Researcher: The target is a PilZ domain-containing protein: MIVEHFSNGDLNLHVCNISAHGFMVDDAHSLSRGDRVIIRLPVVGRIEAYVIWTRDERAGFQFERIIRLDDFVAIIDTLQPNPRLRRNR

The starting antibody Fv, numbered sequentially along each chain, is: VH: QITLKESGPTLVKPTQTLTLTCTVSGFLLLLADIHWIRQPPGKALEWLGVIWVLSDTDYNAAFMSRLTITKDNSKNQVVLTMNNMDPVDTATYYCARSLGLEPYFDYWGQGTLVTVSS VL: DIQMTQSPSSLSASVGDRVTITCKASQDIDKQLAWYQQKPGKAPKLLIYDASTLHTGVPDRFSGSGYGTDFTFTISSLQPEDIATYFCQQLYSKTRTFGQGTKLEIK

In silico complex, binder last:
Amino acid sequence: MIVEHFSNGDLNLHVCNISAHGFMVDDAHSLSRGDRVIIRLPVVGRIEAYVIWTRDERAGFQFERIIRLDDFVAIIDTLQPNPRLRRNR
Amino acid sequence: QITLKESGPTLVKPTQTLTLTCTVSGFLLLLADIHWIRQPPGKALEWLGVIWVLSDTDYNAAFMSRLTITKDNSKNQVVLTMNNMDPVDTATYYCARSLGLEPYFDYWGQGTLVTVSS
Amino acid sequence: DIQMTQSPSSLSASVGDRVTITCKASQDIDKQLAWYQQKPGKAPKLLIYDASTLHTGVPDRFSGSGYGTDFTFTISSLQPEDIATYFCQQLYSKTRTFGQGTKLEIK
């Protein structure tokens, strides 16, 4: 996914996990705690997030706000790979 | 009440495929990460892998050629498949949950002992 | 992989004693460490994460400290219900690794 870093420009990061509070990437090399980013998500659009930790090549981000549960469920449904269409592919 | 429970065979012959099911309740599997961890008798715990909220998986490199983790959110089930079992794979197998991008495991299943022998 | 060396492997103590268990990491893991309690035949339970933060509902006689490679887990006054195996886990790398555990018994 494309993540807009306020100082470093657009970054192409692999979002490996997400919650209503934030997201995690596993290919981060140039991020520091406190860095601000914008990510575009389904349902909620552009949302700001901050790097709250870095661990090895991973980074965790906290969203500027907690995503409402029903919006978050809709985001997950949209972001998951389309289920195998019951073997009718 | 949050629970995880491992089920599956307790005895497997060498070269066979192990399939274990983790059944969860008290939370939405859709919102959780589920990990598999094992403990060989008298040895340290070994992390096997995880299935994330978005159904991506990560595996311990030592096992990744033999592991598959899948889930069905509608059934509250996560399935571990481990191919080509060997007696050294004898262990208690656990599933465990993590939430909110936290790397620690806040709830564990009781574990199931799997013995691999002729 | 990051190796976790836990000591002692077993420990006997009396009710009311202060108990200390240590974990050493093979590399700097900042404060990225968790402690678990496992009673015989029971599921492991999370006690402490981020080296020193108590998980919700954990009694305050349990504590943790450390940074870098050396970490300490303490029970300030041992209770009979604290008989268990305790183990640490590093939280730093994707591949999780654990200490071998410390079996705690009452004298």

Modeller: Every gain, loss or tie described here, like every structure, is computed rather than measured.

Researcher: Would heavy L30S/L101T count as affinity-maturing?

Modeller: No, it erodes predicted affinity. Heavy Leu30 rests against target Val73 and Ile76, whereas serine only grazes Ile76. Heavy Thr101 keeps leucine's contact with target Phe23 but loses Gly22. Both smaller side chains give up packing, so either could be responsible.

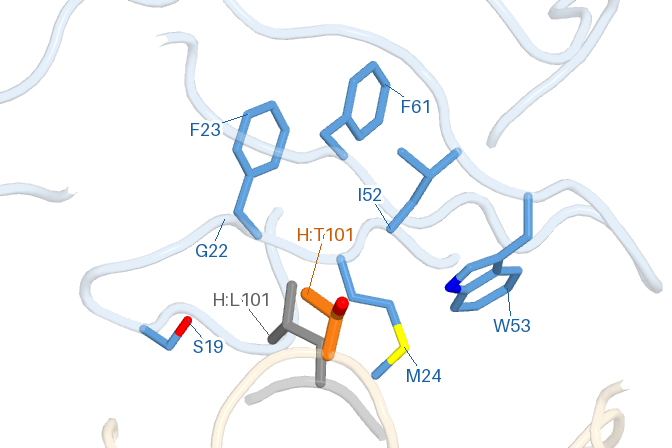
Heavy L101T near target Gly22, Phe23 and Met24, with the old side chain gray, the new one orange and target residues blue. These views use one predicted model apiece and draw its polar contacts as dashes; the text goes by what most predictions agree on, which may be fewer bonds.

Researcher: Is heavy L30K deleterious to binding?

Modeller: No, it is predicted to be advantageous, and becomes the running best. Lysine trades leucine's hydrophobic contacts for a salt bridge with Asp77 on the target helix, which probably explains the gain. Heavy Asn73 also picks up a hydrogen bond to target Gln80.

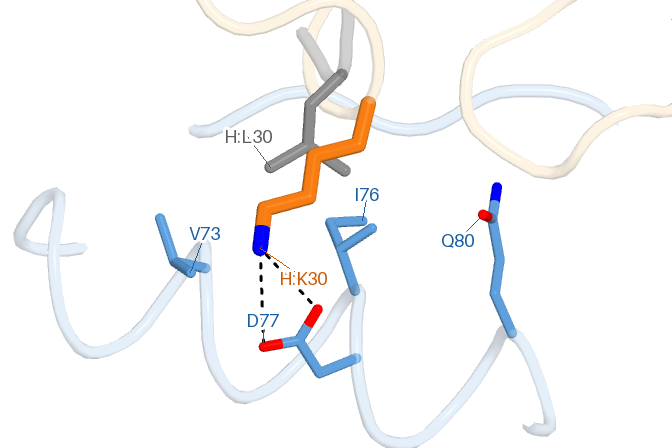
Heavy L30K beside target Val73, Ile76 and Asp77.

Researcher: Is binding lost with heavy L31F/light Y92Q?

Modeller: Yes, modelled binding declines. Heavy Phe31 meets target Phe72, Val73 and Ile76 just as leucine does. Light Gln92 retains tyrosine's packing against target Arg55 and its backbone hydrogen bond to Arg58. These unchanged contacts leave the decline unexplained.

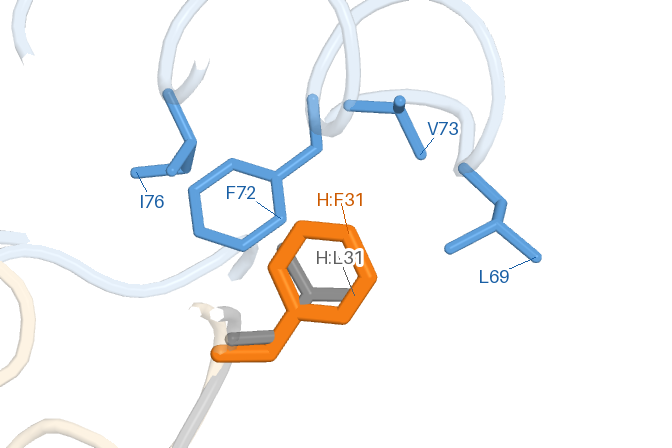
Heavy L31F with target Phe72, Val73 and Ile76.

Researcher: Does heavy G100T mature affinity?

Modeller: No, predicted affinity falls sharply, despite a new salt bridge between light Asp30 and target Arg33. Glycine and threonine both just brush target Asn17 and Ser19, so the contacts say little. The CDR-H3 loop may need a backbone shape that glycine adopts more easily.

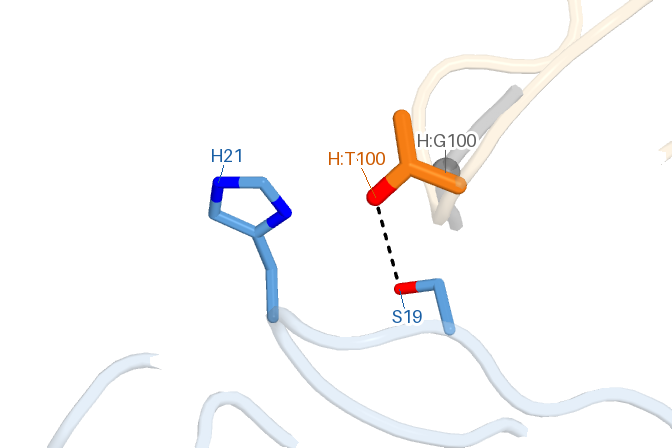
Heavy G100T near target Ser19 and His21.

Researcher: Does heavy D56G harm binding?

Modeller: Yes, it is predicted to be deleterious. Heavy Asp56 hydrogen-bonds to target His14, while glycine makes no lasting contact. Losing that bond plausibly matters, though contacts around target Arg58 and Gln80 also change.

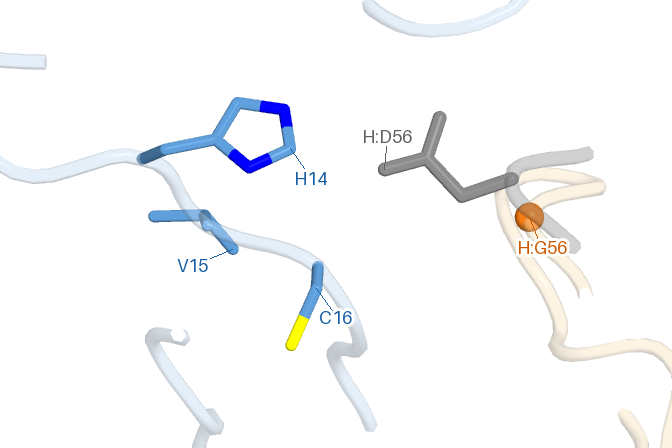
Heavy D56G beside target His14, Val15 and Cys16.

Researcher: Does binding drop with heavy L101K?

Modeller: Yes, computed binding drops steeply. Heavy Leu101 nestles against target Gly22, Phe23 and Phe61, but the lysine mutant cannot be placed reliably on the target. Burying a charge in that nonpolar patch is likely to be costly.

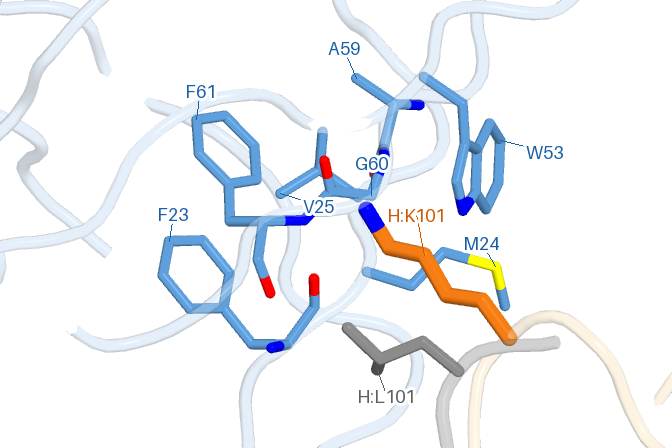
Heavy L101K laid onto the earlier design's pose, among target Phe23, Met24 and Phe61.

Researcher: Would heavy S55D/G100Y be an affinity-maturing change?

Modeller: No, it greatly erodes expected affinity. Heavy Ser55 hardly reaches target Gln80, whereas aspartate hydrogen-bonds to it, and heavy Tyr100 now lies against target Ser19 and His21. Losing the glycine may outweigh these added contacts, as the threonine mutant suggests, but this pair does not isolate it.

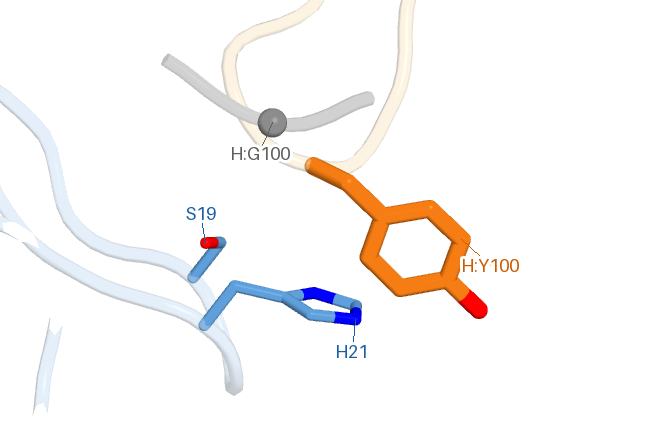
Heavy G100Y with target Ser19 and His21.

Researcher: Is heavy W52M/L54F deleterious?

Modeller: No, it is predicted to be about neutral, and the running best stands. Heavy Met52 keeps tryptophan's contact with target Asn17 but loses Met24. Heavy Phe54 extends beyond leucine's target partners, Ile18 and Leu79, to residues including Ile76 and Arg86. A loss and a gain may cancel, or neither may matter much.

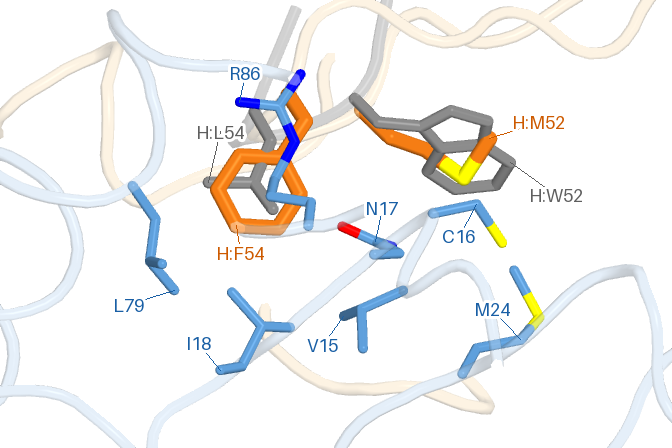
Heavy W52M/L54F among target Asn17, Ile18, Met24 and Leu79.

Researcher: Is binding lost with heavy L31I?

Modeller: No, predicted binding improves, and the replacement joins heavy L30K in the running best. Isoleucine keeps target Phe72 while releasing Val73 and Ile76. Elsewhere, heavy Asp58 gains a salt bridge with target Arg58, and light Tyr92 moves its backbone hydrogen bond to target Arg55. Isoleucine's branching near the backbone may seat the loop better, although its own contacts don't explain the gain.

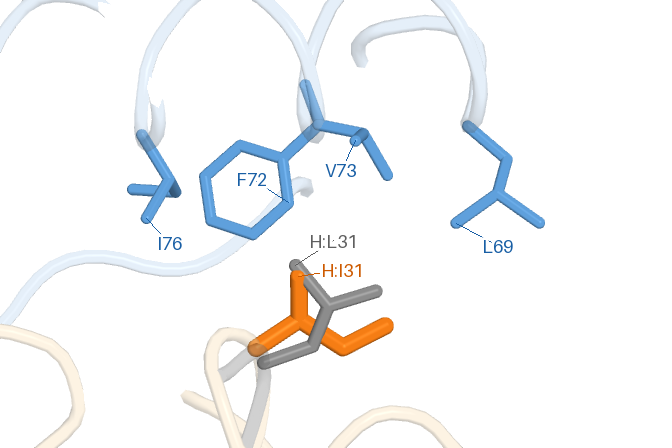
Heavy L31I beside target Phe72, Val73 and Ile76.

Researcher: Does heavy I31Y/G100H mature affinity?

Modeller: No, computed affinity is far lower. The running best sets heavy Ile31 against target Phe72 and heavy Gly100 near target Ser19, but this mutant has no dependable bound arrangement. Both replacements add bulk, and either could disturb the fit.

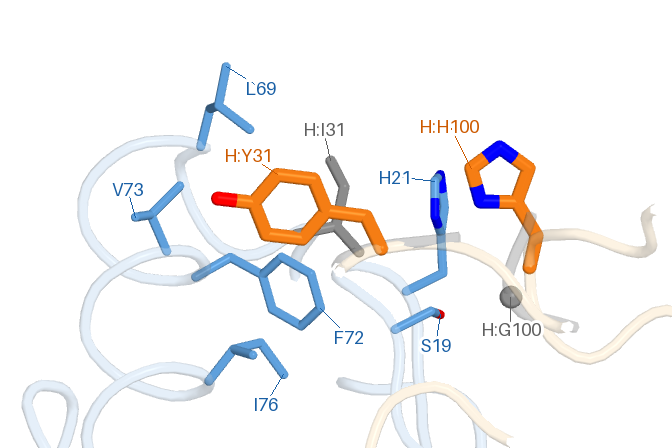
Heavy I31Y/G100H with target Ser19, His21, Phe72 and Ile76.

Researcher: Is heavy L101Y detrimental to binding?

Modeller: Yes, it is predicted to be. Tyrosine sits against target His21 instead of Gly22 and Phe23, and heavy Asp33 loses its hydrogen bond to target Asn17. The ring seems a poor fit for leucine's niche, and extra packing along the target helix does not compensate.

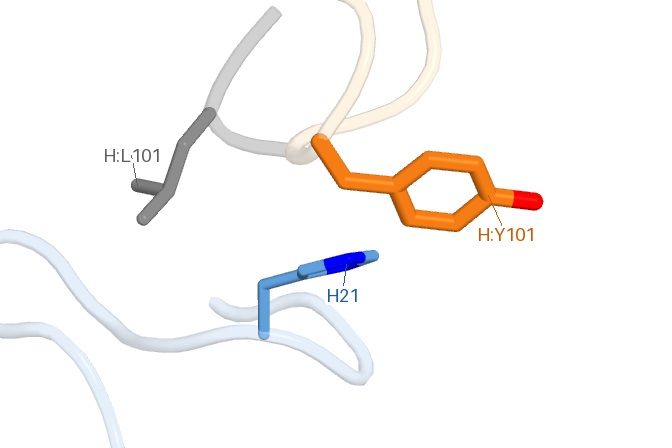
Heavy L101Y near target His21, with the old binder laid onto the new pose.

Researcher: Does binding weaken with light K94Y?

Modeller: Yes, modelled binding declines. Light Lys94 lies close to the similarly positive target Arg58, and tyrosine replaces that apparent repulsion with packing. This looks favorable, so the contacts don't account for the result.

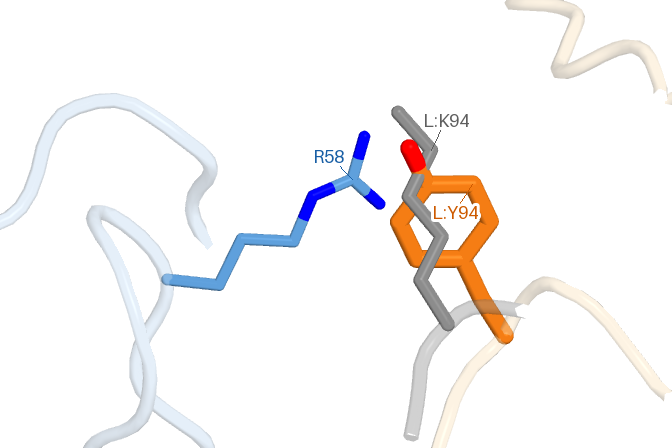
Light K94Y beside target Arg58.

Researcher: Would heavy W52F/F105G be considered affinity-maturing?

Modeller: Yes, it raises predicted affinity, and both replacements enter the running best. Heavy Phe52 covers target Asn17 and Met24 as tryptophan does, with a smaller ring. Heavy position 105 has no consistent target contact before or after, but glycine might let CDR-H3 settle differently, since heavy Leu101 now also reaches target Asn17. Neither replacement can be credited alone.

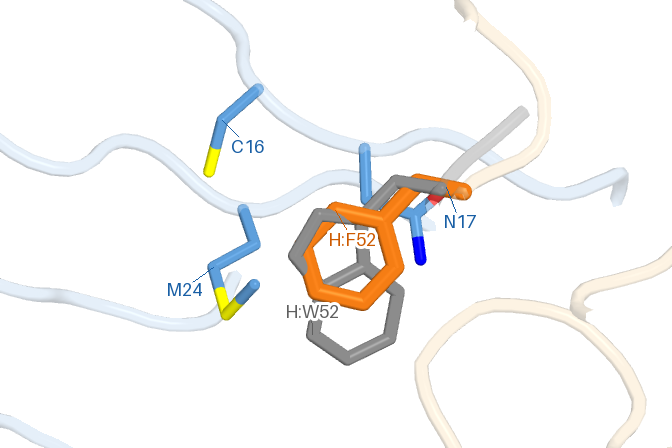
Heavy W52F with target Cys16, Asn17 and Met24.

Researcher: Is heavy L54W/light Y92D deleterious?

Modeller: Yes, severely so in the predictions. Heavy Trp54 adds target Ile76 to leucine's partners Val15, Ile18 and Leu79. Light Asp92 keeps tyrosine's contact with target Arg55 and adds a salt bridge. Crowding or the cost of stripping water from aspartate might contribute, but the contacts show no clear cause.

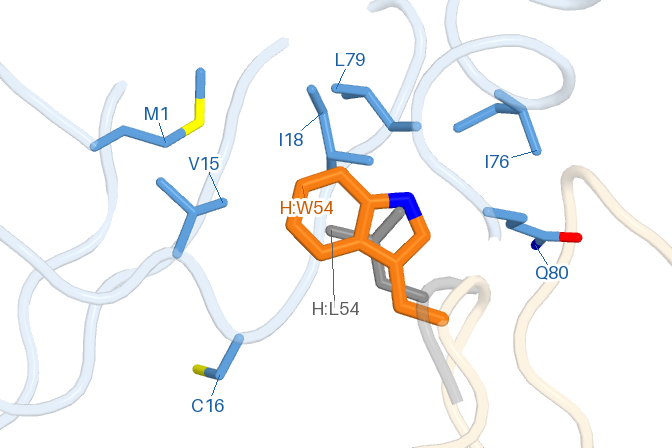
Heavy L54W among target Val15, Ile18, Ile76 and Leu79.

Researcher: Is binding lost with heavy I31Y/light Q32D?

Modeller: Yes, expected binding falls a long way. Heavy Tyr31 spreads from target Phe72 onto Val73 and Ile76, and light Asp32 forms a salt bridge with target Arg55, which glutamine only skims. Every mutant with a ring at heavy position 31 fares worse, hinting at excess bulk, though each carries a second replacement.

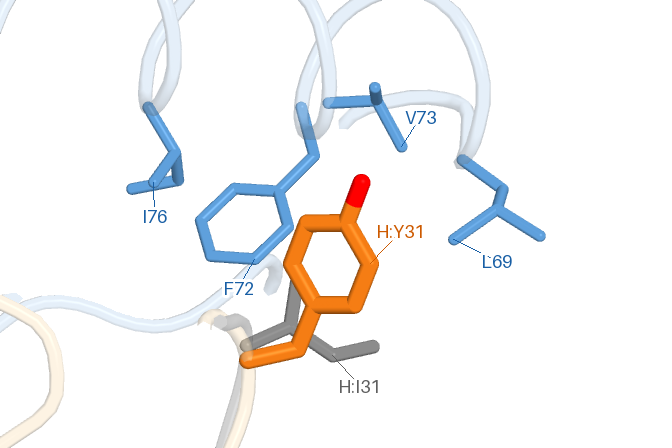
Heavy I31Y beside target Phe72, Val73 and Ile76.

Researcher: Does heavy V53Q mature affinity?

Modeller: No, it erodes predicted affinity substantially. Heavy Val53 leans on target Ile76 while its backbone hydrogen-bonds to target Asn17. Glutamine makes hydrogen bonds with target Asn17, Ile18 and Gln80 but leaves Ile76. The polar contacts apparently cannot repay the lost hydrophobic fit.

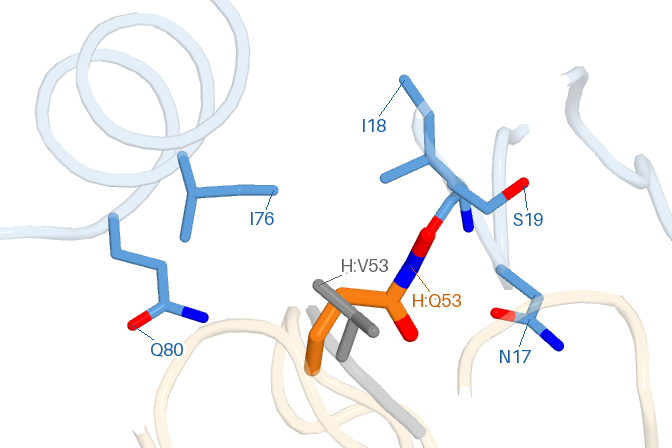
Heavy V53Q among target Asn17, Ile18, Ile76 and Gln80.

Researcher: Which design ranks highest overall?

Modeller: Heavy L30K/L31I/W52F/F105G, with the light chain unchanged, is predicted to bind far better than the start, through a confidently modelled interface. Its sequence is: VH: QITLKESGPTLVKPTQTLTLTCTVSGFLLKIADIHWIRQPPGKALEWLGVIFVLSDTDYNAAFMSRLTITKDNSKNQVVLTMNNMDPVDTATYYCARSLGLEPYGDYWGQGTLVTVSS VL: DIQMTQSPSSLSASVGDRVTITCKASQDIDKQLAWYQQKPGKAPKLLIYDASTLHTGVPDRFSGSGYGTDFTFTISSLQPEDIATYFCQQLYSKTRTFGQGTKLEIK

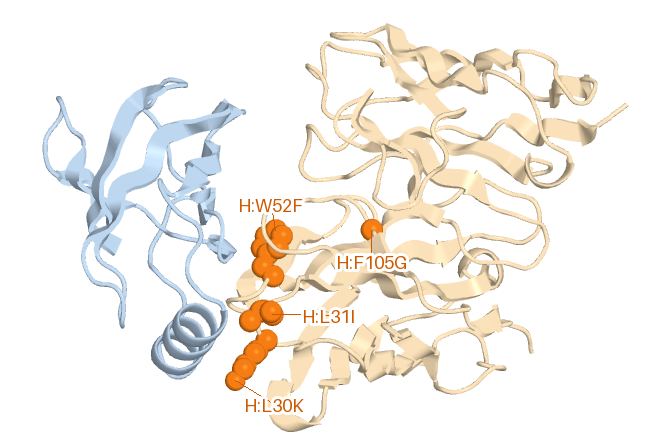
The whole final complex, with the target pale blue, the binder pale orange and side chains that differ from the start as orange spheres.

Researcher: What does this target want from a binder?

Modeller: Along the target helix, the predictions favor a positive heavy Lys30 opposite Asp77 and a branched, nonpolar heavy Ile31 against Phe72. Around target Asn17, they favor keeping the hydrogen bonds from heavy Asp33 and the backbone of heavy Val53, whose small hydrophobic side chain meets target Ile76. Heavy Asp56 supplies a polar partner for target His14, and heavy Leu101 an aliphatic one for target Phe23, with glycine preferred at heavy position 100.

Aromatic heavy Phe52 covers target Met24, though it is supported only together with heavy Gly105. Hydrophobic heavy Leu54 meets target Ile18 and Leu79, while heavy Asp58 and light Tyr92 engage target Arg58 and Arg55 respectively.

The predictions argue against enlarging heavy Gly100, putting lysine or tyrosine at heavy 101, glutamine at heavy 53, glycine at heavy 56 or tyrosine at light 94, and more tentatively against rings at heavy 31. Extra contacts alone, even salt bridges, are a poor guide to predicted affinity on this surface.